# Nanobody design against a MarR family transcriptional regulator

The target is a MarR family transcriptional regulator from Burkholderiaceae: MDDFFSARTGHRVSETQQDSFHTMPVSELSAKQQMVMDCFDSPETLLAREDISARTNLKLSSVCGRARELLDAERLAKRGTRKCTATGKSQELLGLPVA

The starting nanobody, numbered sequentially along its chain: QVQLVESGGGVVQTGDSLMLSCTVSGHTSSVKSVGWFRQTPRKQREFVAAINWSTGKPIYGNSVKGRFTVSRDNAKNMVYLRMNSLKPEDTAVYFCAVDLKRWYLTGDPERYDYWGQGTQVTVSS

Modelled complex:
Amino acid sequence: MDDFFSARTGHRVSETQQDSFHTMPVSELSAKQQMVMDCFDSPETLLAREDISARTNLKLSSVCGRARELLDAERLAKRGTRKCTATGKSQELLGLPVA
Amino acid sequence: QVQLVESGGGVVQTGDSLMLSCTVSGHTSSVKSVGWFRQTPRKQREFVAAINWSTGKPIYGNSVKGRFTVSRDNAKNMVYLRMNSLKPEDTAVYFCAVDLKRWYLTGDPERYDYWGQGTQVTVSS
Repeated sequence: MDDFFSARTGHRVSETQQDSFHTMPVSELSAKQQMVMDCFDSPETLLAREDISARTNLKLSSVCGRARELLDAERLAKRGTRKCTATGKSQELLGLPVA
Repeated sequence: QVQLVESGGGVVQTGDSLMLSCTVSGHTSSVKSVGWFRQTPRKQREFVAAINWSTGKPIYGNSVKGRFTVSRDNAKNMVYLRMNSLKPEDTAVYFCAVDLKRWYLTGDPERYDYWGQGTQVTVSS
């Protein structure tokens, strides 16, 4: 309940949990992280964050947050770019990590 | 049907290294990933490591990261778990398991379709 005062001013609980942030518990993907990961149905699947948002019905901001977590944990990797035909701008593509 | 057989377990001392093998047979073309799990005498099942069968990219449980390495040899249909710097708390029955459905790795044992019978690793003080 006192989360924002405790988490920032002196309580170490969030720091201990955040220390495992870079090495997420591999058995405990959050529900939204699993929705994102389910989009990658082959080793060759490459998707922009916008594609993931469209497939999952998650807001783009939510997809971006989950993607950052999954990239930091090396559960996803950046694997190229694709030009968006609607805007002409390059979109970063995500995929499963390769060795 | 996929069959799994673990081997390489034994009794070692603290600080030793040991390599476990998992032989995967049957319909191996269906395998997407292989996971290693362990169960202690207190019956806690714990995720150890997993490897993507196609890309060779692994993930590790927090308690073994930096000490254990998983690898695979698709030509031999084998997966290996190299365990370095072993501690008494690594004592467990080690199981390999296969995921036939999803390409992304998971530590959730309910996602794994077939399991081996396990091999005992005992680490003495």

All the structures and binding effects that follow come from computation, not from experiment.

## CDR2 and the middle of CDR3

We begin by changing the binder's Asp108 to Ser, in CDR3, which is expected to leave binding about the same. The aspartate only grazes the target's Ser27, and the serine has no steady contact in a somewhat shifted pose. There seems to be little to lose here, and the starting design remains the running best.

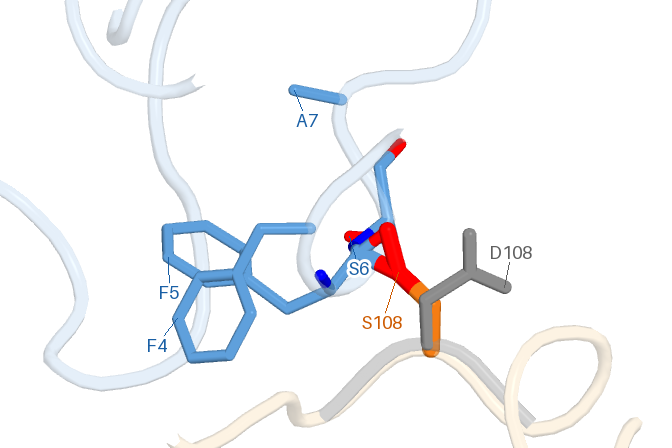
Asp108 to Ser, with the old binder laid onto the new pose near target Phe4, Phe5, Ser6 and Ala7; old side chains are gray, new ones orange and target residues blue. Here and below, any dashes link polar atoms that lie close in one sampled model; a bond that most other predictions lack is treated as absent in the text.

The next variant combines Lys57 to Gly and Ile59 to His in CDR2 with Thr106 to Arg in CDR3, and it is expected to help greatly. Lys57 rests against the target's Pro97, whereas glycine just brushes Pro97, Val98 and Ala99. Ile59 lies against the target's Val26 and Arg75. Histidine keeps the Arg75 packing, and its polar ring adds hydrogen bonds to Arg75 and Glu28. Thr106 hardly reaches Arg75, while the longer arginine hydrogen-bonds to the target's Gln34.

As the pose shifts, the binder's Thr55 gains contact with target Pro43, and its Tyr104 gives up target Leu29 but gains a hydrogen bond to Gln34. The richer polar network may explain the gain, though we cannot credit any one change. All three go forward in the new running best.

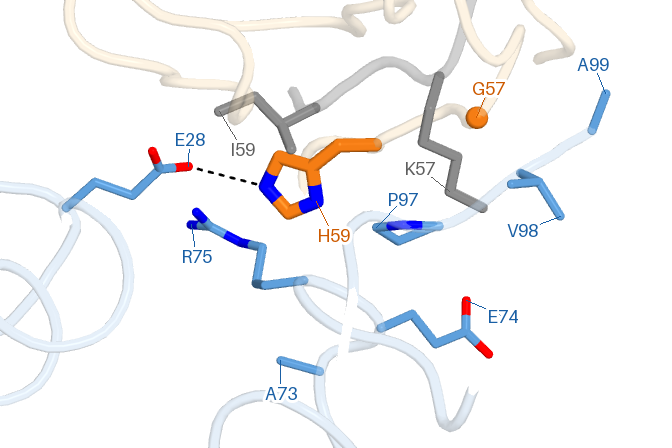
Ile59 to His and Lys57 to Gly, with target Glu28, Arg75 and Pro97 to Ala99.

Now we repeat Asp108 to Ser, and this time it is expected to hurt badly. The aspartate makes only glancing contact with the target's Glu28, yet the serine variant cannot be placed on the target with confidence. So faint a contact does not explain the loss. The same change can evidently fare differently in a different background.

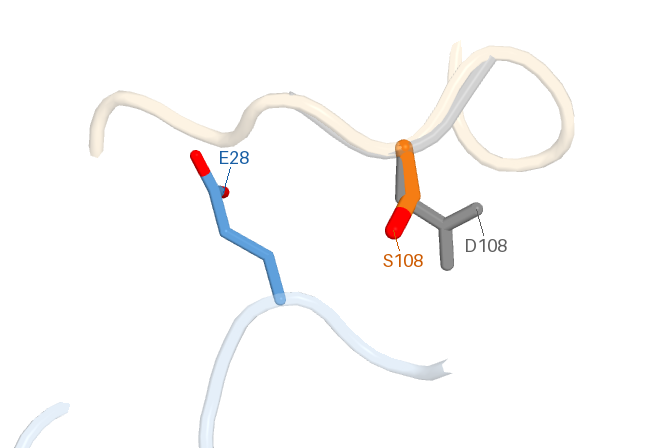
Asp108 to Ser beside target Glu28, with the variant laid onto the earlier design's pose.

## Position 104 and the loops around it

Gly57 to Ala, Tyr104 to Lys and Asp108 to His, taken together, are expected to hurt. In the running best, Tyr104 in CDR3 lies against the target's helical residues Gln34, Met37 and Asp38, and hydrogen-bonds to Gln34 and Asp38. The variant adopts another pose, in which none of the three new residues keeps a steady contact. Positions 57 and 108 had only light contacts, so suspicion falls on losing the tyrosine.

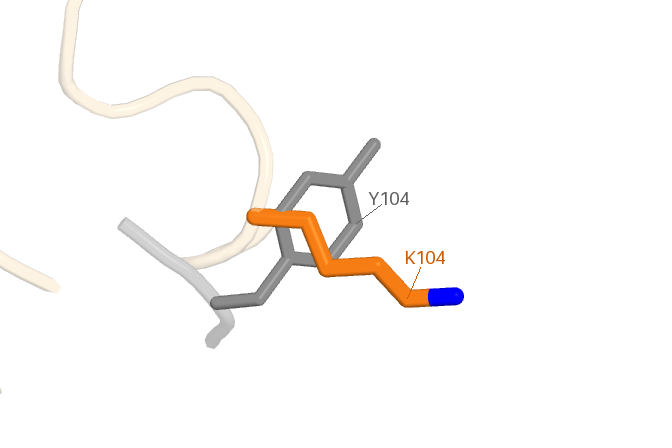
Tyr104 to Lys, with the old binder laid onto the new pose and no target residue near enough to draw.

We next take Ser54 to Ile, Tyr104 to His and Arg106 to Gln, a set that is expected to hurt severely. The binder settles differently, losing Ser54's contact with target Pro43, Tyr104's hold on the helix and Arg106's hydrogen bond to Gln34. None of the replacements finds a steady partner. Histidine and glutamine can both form hydrogen bonds, but they are shorter than the residues they replace, which may matter.

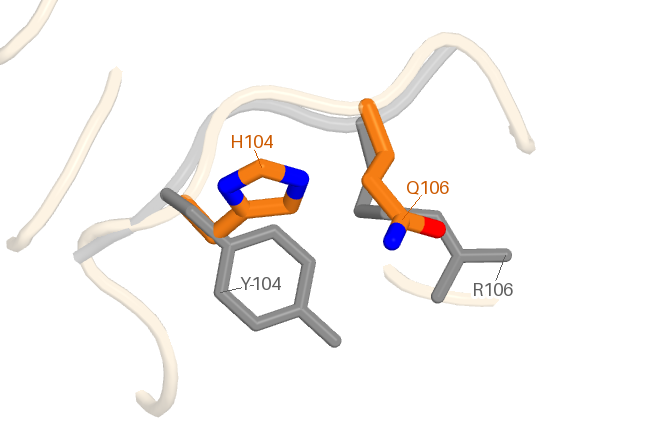
Tyr104 to His and Arg106 to Gln, with the old binder laid onto the new pose and no target residue within drawing range.

Another variant carries Gly57 to Thr, His59 to Ile and Asp108 to Pro, and it too is expected to hurt a great deal. No reliable pose emerges. Isoleucine cannot make His59's hydrogen bonds to target Glu28 and Arg75, threonine adds a branched side chain near target Pro97, and proline constrains the CDR3 backbone. Any of these could contribute.

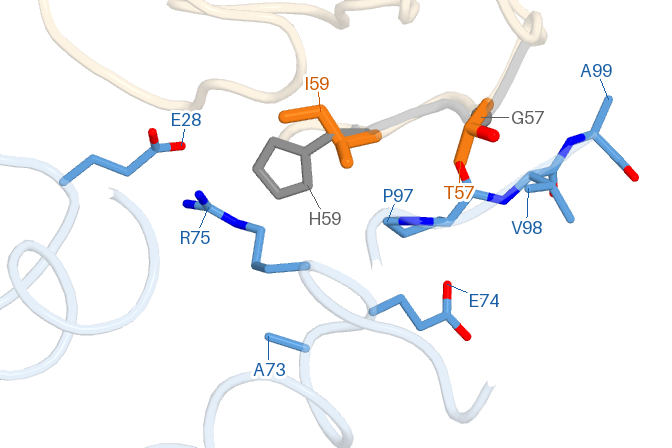
His59 to Ile and Gly57 to Thr, laid onto the earlier design's pose, with target Glu28, Arg75 and Pro97 to Ala99.

With Ser54 to Tyr, Gly57 to Phe and Tyr104 to Met, the changes are again expected to hurt heavily. Two large rings replace small residues beside the target's Pro43 and Pro97, and may crowd that surface. Methionine, meanwhile, lacks the ring and hydroxyl that Tyr104 presents to the target helix. The pose is too uncertain to tell us which matters.

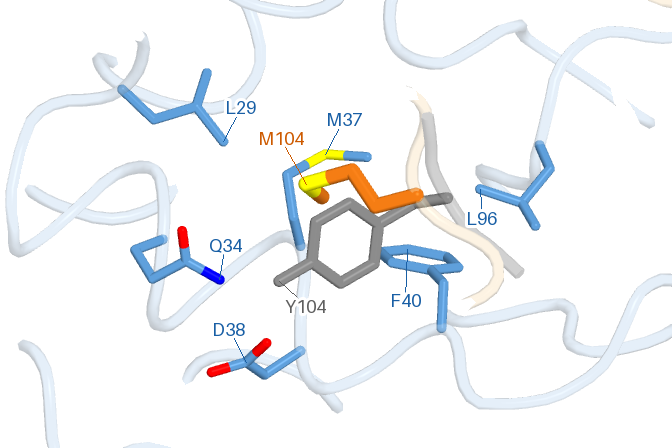
Tyr104 to Met, laid onto the earlier design's pose, with target Leu29, Gln34, Met37 and Asp38.

His59 to Met, on its own, is expected to make no real difference. Methionine still packs against the target's Arg75 in a shifted pose, but the hydrogen bonds to Glu28 and Arg75 are gone. This suggests that those bonds are dispensable when a suitable side chain covers the arginine. The running best keeps its histidine.

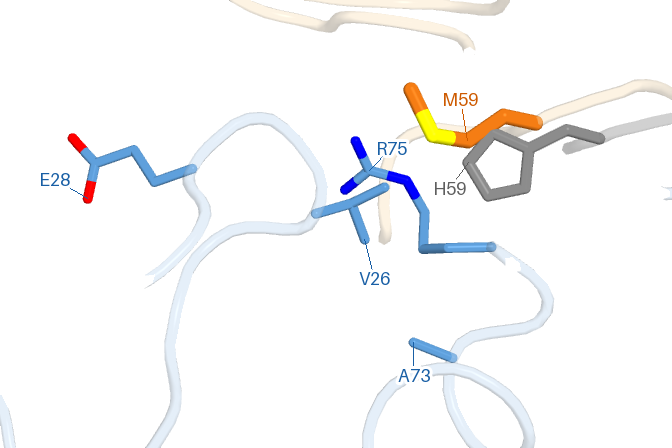
His59 to Met, with target Val26, Glu28, Ala73 and Arg75.

Then come Gly56 to Asp, Tyr104 to Thr and Gly107 to Thr, which are expected to hurt sharply. Beforehand, Gly56 skims the target's Ala99, and the backbone of Gly107 hydrogen-bonds to target Glu28. Afterwards, there is no trustworthy pose. Glycine permits backbone shapes that other residues resist, so both loops may be strained, and threonine at 104 is probably too short to cover the helix as tyrosine does.

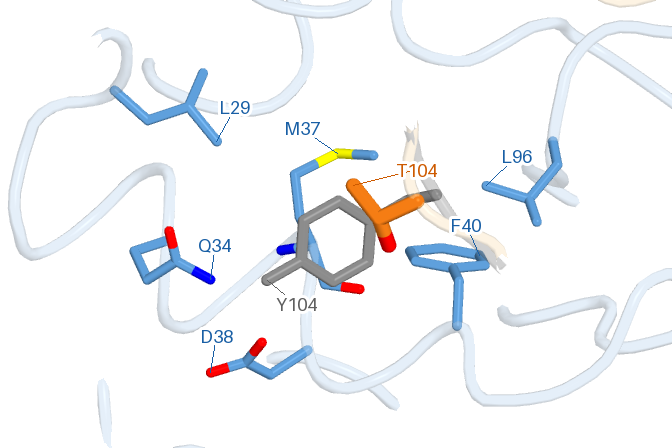
Tyr104 to Thr, laid onto the earlier design's pose, with target Gln34, Met37 and Asp38.

The combination of Ser54 to Asp, Gly57 to Ile and Arg106 to Thr is expected to hurt considerably. It puts a charge where serine meets the target's Pro43, adds bulk near Pro97 to Ala99, and removes the arginine that bonds to Gln34. Again the binder cannot be placed with confidence, so these remain only candidate causes.

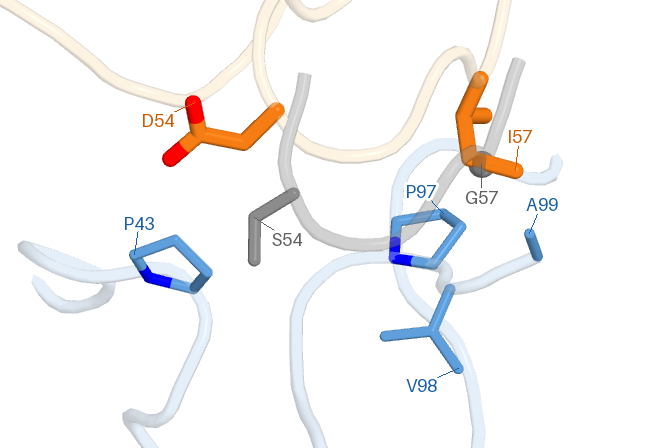
Gly57 to Ile and Ser54 to Asp, with target Pro43, Pro97, Val98 and Ala99.

Here is Tyr104 to Lys by itself, and it is expected to hurt. The packing and hydrogen bonds on the target helix disappear, the pose changes, and lysine has no steady partner. You might imagine it pairing with the target's Asp38, but that does not happen in the model. A flexible, charged chain seems a poor substitute for a broad ring, and this change could account for the earlier loss in the variant containing Lys104.

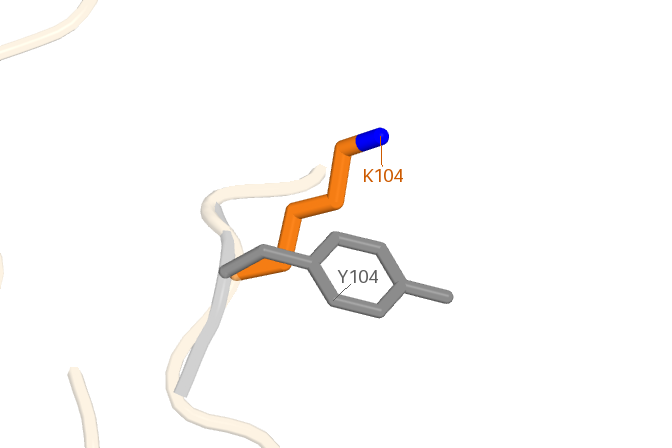
Tyr104 to Lys alone, with the old binder laid onto the new pose and no target residue close enough to show.

Tyr104 to Trp, also alone, is expected to help. Tryptophan keeps the packing on the target's Met37 and a hydrogen bond to Asp38, and it reaches Leu29 as the pose shifts, although the hydrogen bond to Gln34 goes. Its larger ring probably covers the hydrophobic Leu29 and Met37 better, while the ring NH can serve the aspartate. Trp104 joins the running best.

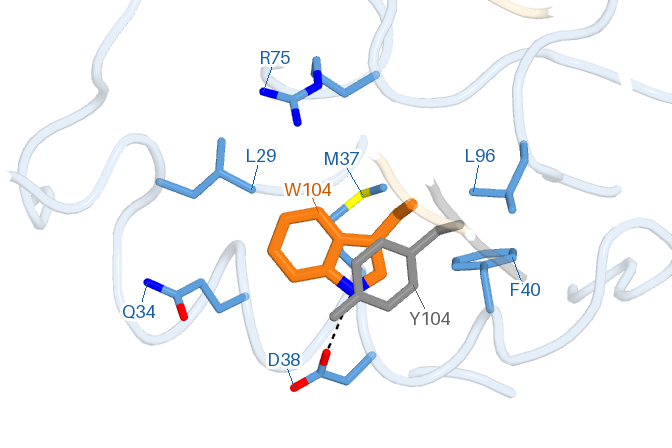
Tyr104 to Trp, with target Leu29, Gln34, Met37 and Asp38.

## Around the target's Pro43 and Arg75

On that background, Ser54 to Val, Asp108 to Ser and Arg111 to Leu are together expected to help. Valine keeps serine's contact with the target's Pro43, offering a nonpolar surface to a nonpolar ring. Position 108 trades a faint touch on target Val26 for one on Glu28, and position 111 has no steady contact before or after.

The pose shifts, and the binder's Arg102 now packs against target Asp38 and its Trp103 against Asp41. The benefit may therefore be partly indirect, and we cannot assign it to one change. All three are carried forward, including the serine that fared so poorly before.

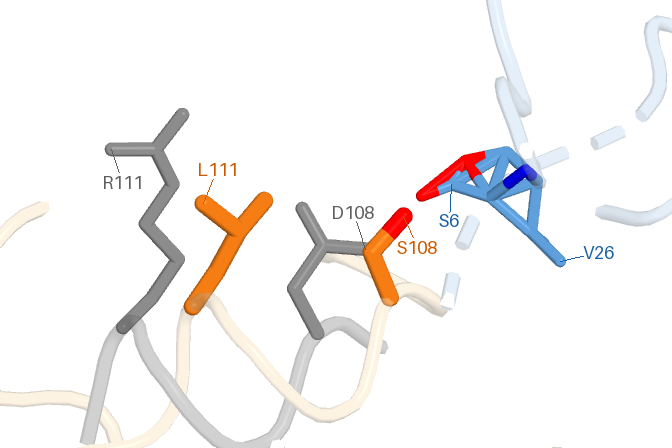
Asp108 to Ser and Arg111 to Leu, with target Ser6 and Val26.

Within CDR3, we change Leu105 to Trp, Gly107 to Ala and Pro109 to Gly, which is expected to hurt substantially. Leu105 hydrogen-bonds through its backbone to the target's Arg75, while tryptophan only packs there. Position 107 moves from brushing target Glu28 to resting on Ser27, and 109 still has no steady contact.

The binder's Trp103 and Trp104 gain hydrogen bonds to the target backbone at Asp41 and Met37, respectively. But His59 loses its bond to Arg75, Trp104 its bond to Asp38, and Arg102 its packing on Asp38. The altered loop appears to trade useful contacts for poorer ones.

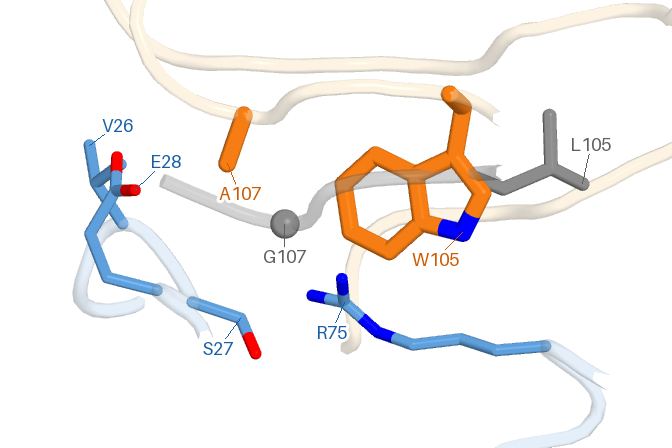
Leu105 to Trp and Gly107 to Ala, with target Val26, Ser27, Glu28 and Arg75.

Back in CDR2, the single change Thr55 to Ala is expected to hurt. Threonine packs against the target's Pro43 and Val98, hydrogen-bonds to the backbone of Pro97, and makes a backbone-to-backbone bond with Ala99. Alanine retains only that last bond. The likely lesson is that threonine does two jobs here, packing with its methyl group and bonding with its hydroxyl.

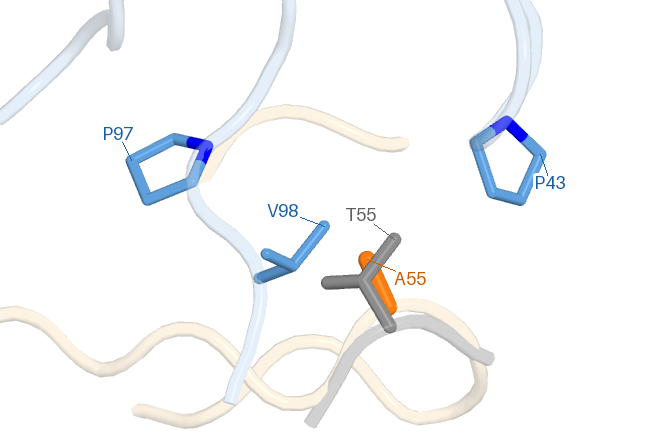
Thr55 to Ala, with target Pro43, Pro97 and Val98.

His59 to Leu, Trp104 to Val and Pro109 to Gln are expected to hurt markedly as a group. Leucine packs on the target's Val26 and Arg75 without histidine's hydrogen bond, and position 109 stays out of steady contact. Valine keeps only Met37, where tryptophan also covers Leu29 and Gln34 and bonds to Asp38. The binder's framework residue Phe47 gains target Val26, but its Arg102 loses packing on Asp38. Since methionine was tolerated at 59, the shrunken side chain at 104 is the likelier cause.

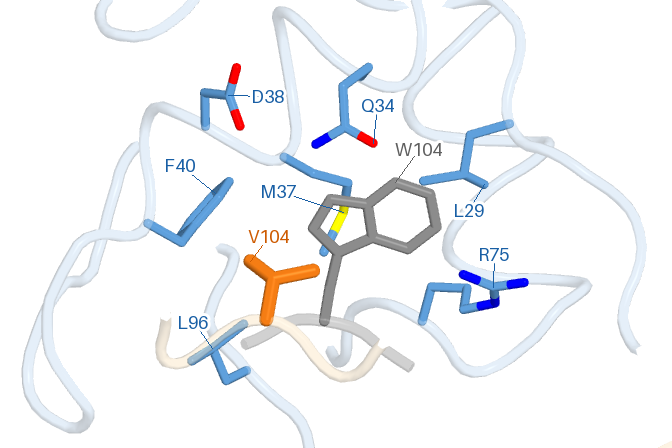
Trp104 to Val, with target Leu29, Gln34, Met37 and Asp38.

A variant with Val54 to Glu, Arg106 to Trp and Asp113 to Asn is expected to hurt greatly, and it yields no dependable pose. Glutamate brings a charge to the contact with target Pro43, which may be unfavorable. By now Arg106 only grazes the target's Arg75, and Asp113 has no steady contact, so their contacts explain little.

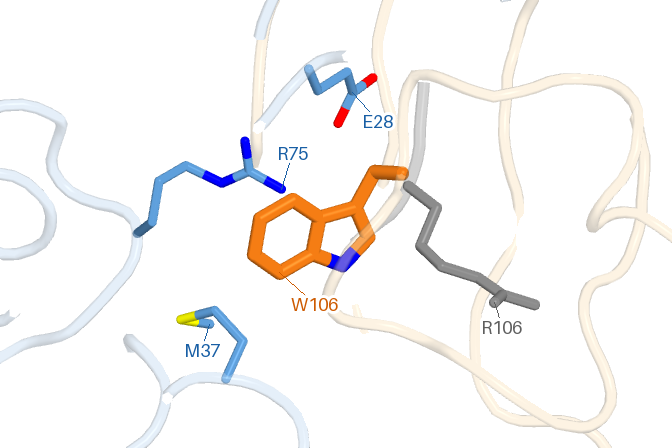
Arg106 to Trp, laid onto the earlier design's pose, with target Glu28, Met37 and Arg75.

Val54 to Pro is expected to hurt. Both residues pack against the target's Pro43, and the binder's Trp103 even gains a hydrogen bond to the backbone of target Asp41. The contacts do not explain the loss, though proline might restrict the backbone next to Thr55.

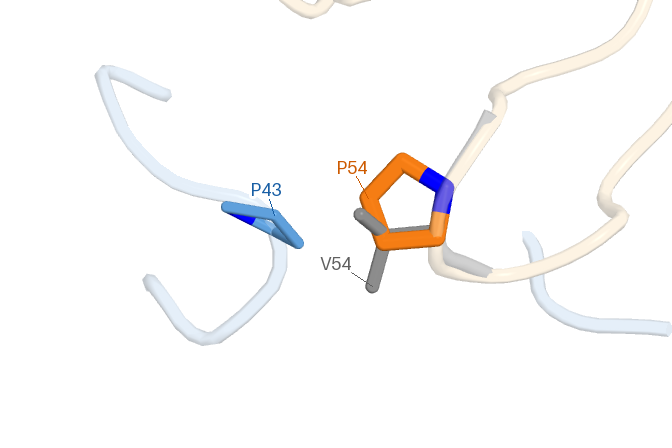
Val54 to Pro beside target Pro43, with the old binder laid onto the new pose.

## The whole interface

The best design overall carries Val54, Gly57, His59, Trp104, Arg106, Ser108 and Leu111. It is predicted to bind far better than the start, and its modelled interface is a confident one.

Its sequence is: QVQLVESGGGVVQTGDSLMLSCTVSGHTSSVKSVGWFRQTPRKQREFVAAINWVTGGPHYGNSVKGRFTVSRDNAKNMVYLRMNSLKPEDTAVYFCAVDLKRWWLRGSPELYDYWGQGTQVTVSS

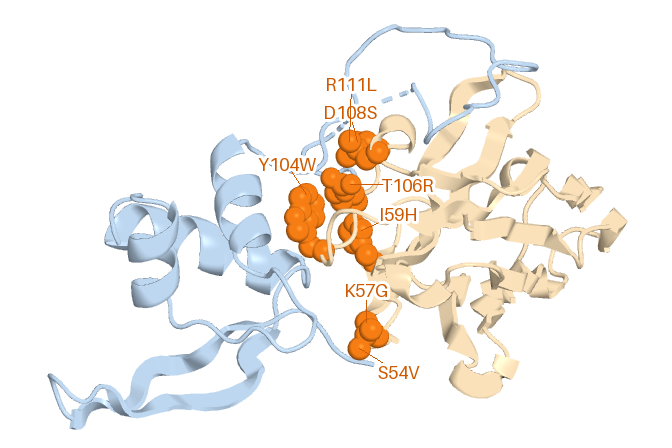
The final complex, with the target pale blue, the binder pale orange and the side chains that differ from the start as orange spheres.

So what does this target want? The predictions favor a large aromatic side chain with a hydrogen-bond donor at binder position 104, covering target Leu29, Gln34 and Met37 and bonding to Asp38. Tryptophan does best, ahead of tyrosine. Beside it, the binder's Arg102 forms a salt bridge with Asp38, Trp103 lies across Asp41 to Pro43, and the Leu105 backbone bonds to Arg75. In the framework, Lys65 pairs with target Glu74. None of these four is tested alone.

In CDR2, the predictions favor threonine at 55, for both packing and hydrogen bonding, and a small uncharged residue such as valine at 54, against target Pro43. At 59, either histidine or methionine can cover target Arg75.

They argue against lysine at 104, alanine at 55 and proline at 54. More tentatively, because the evidence comes from combined changes, they disfavor smaller residues at 104, charge or bulk at 54, and replacing the glycines at 56, 57 and 107. And as position 108 shows, a change with hardly any contact still needs judging afresh in each background.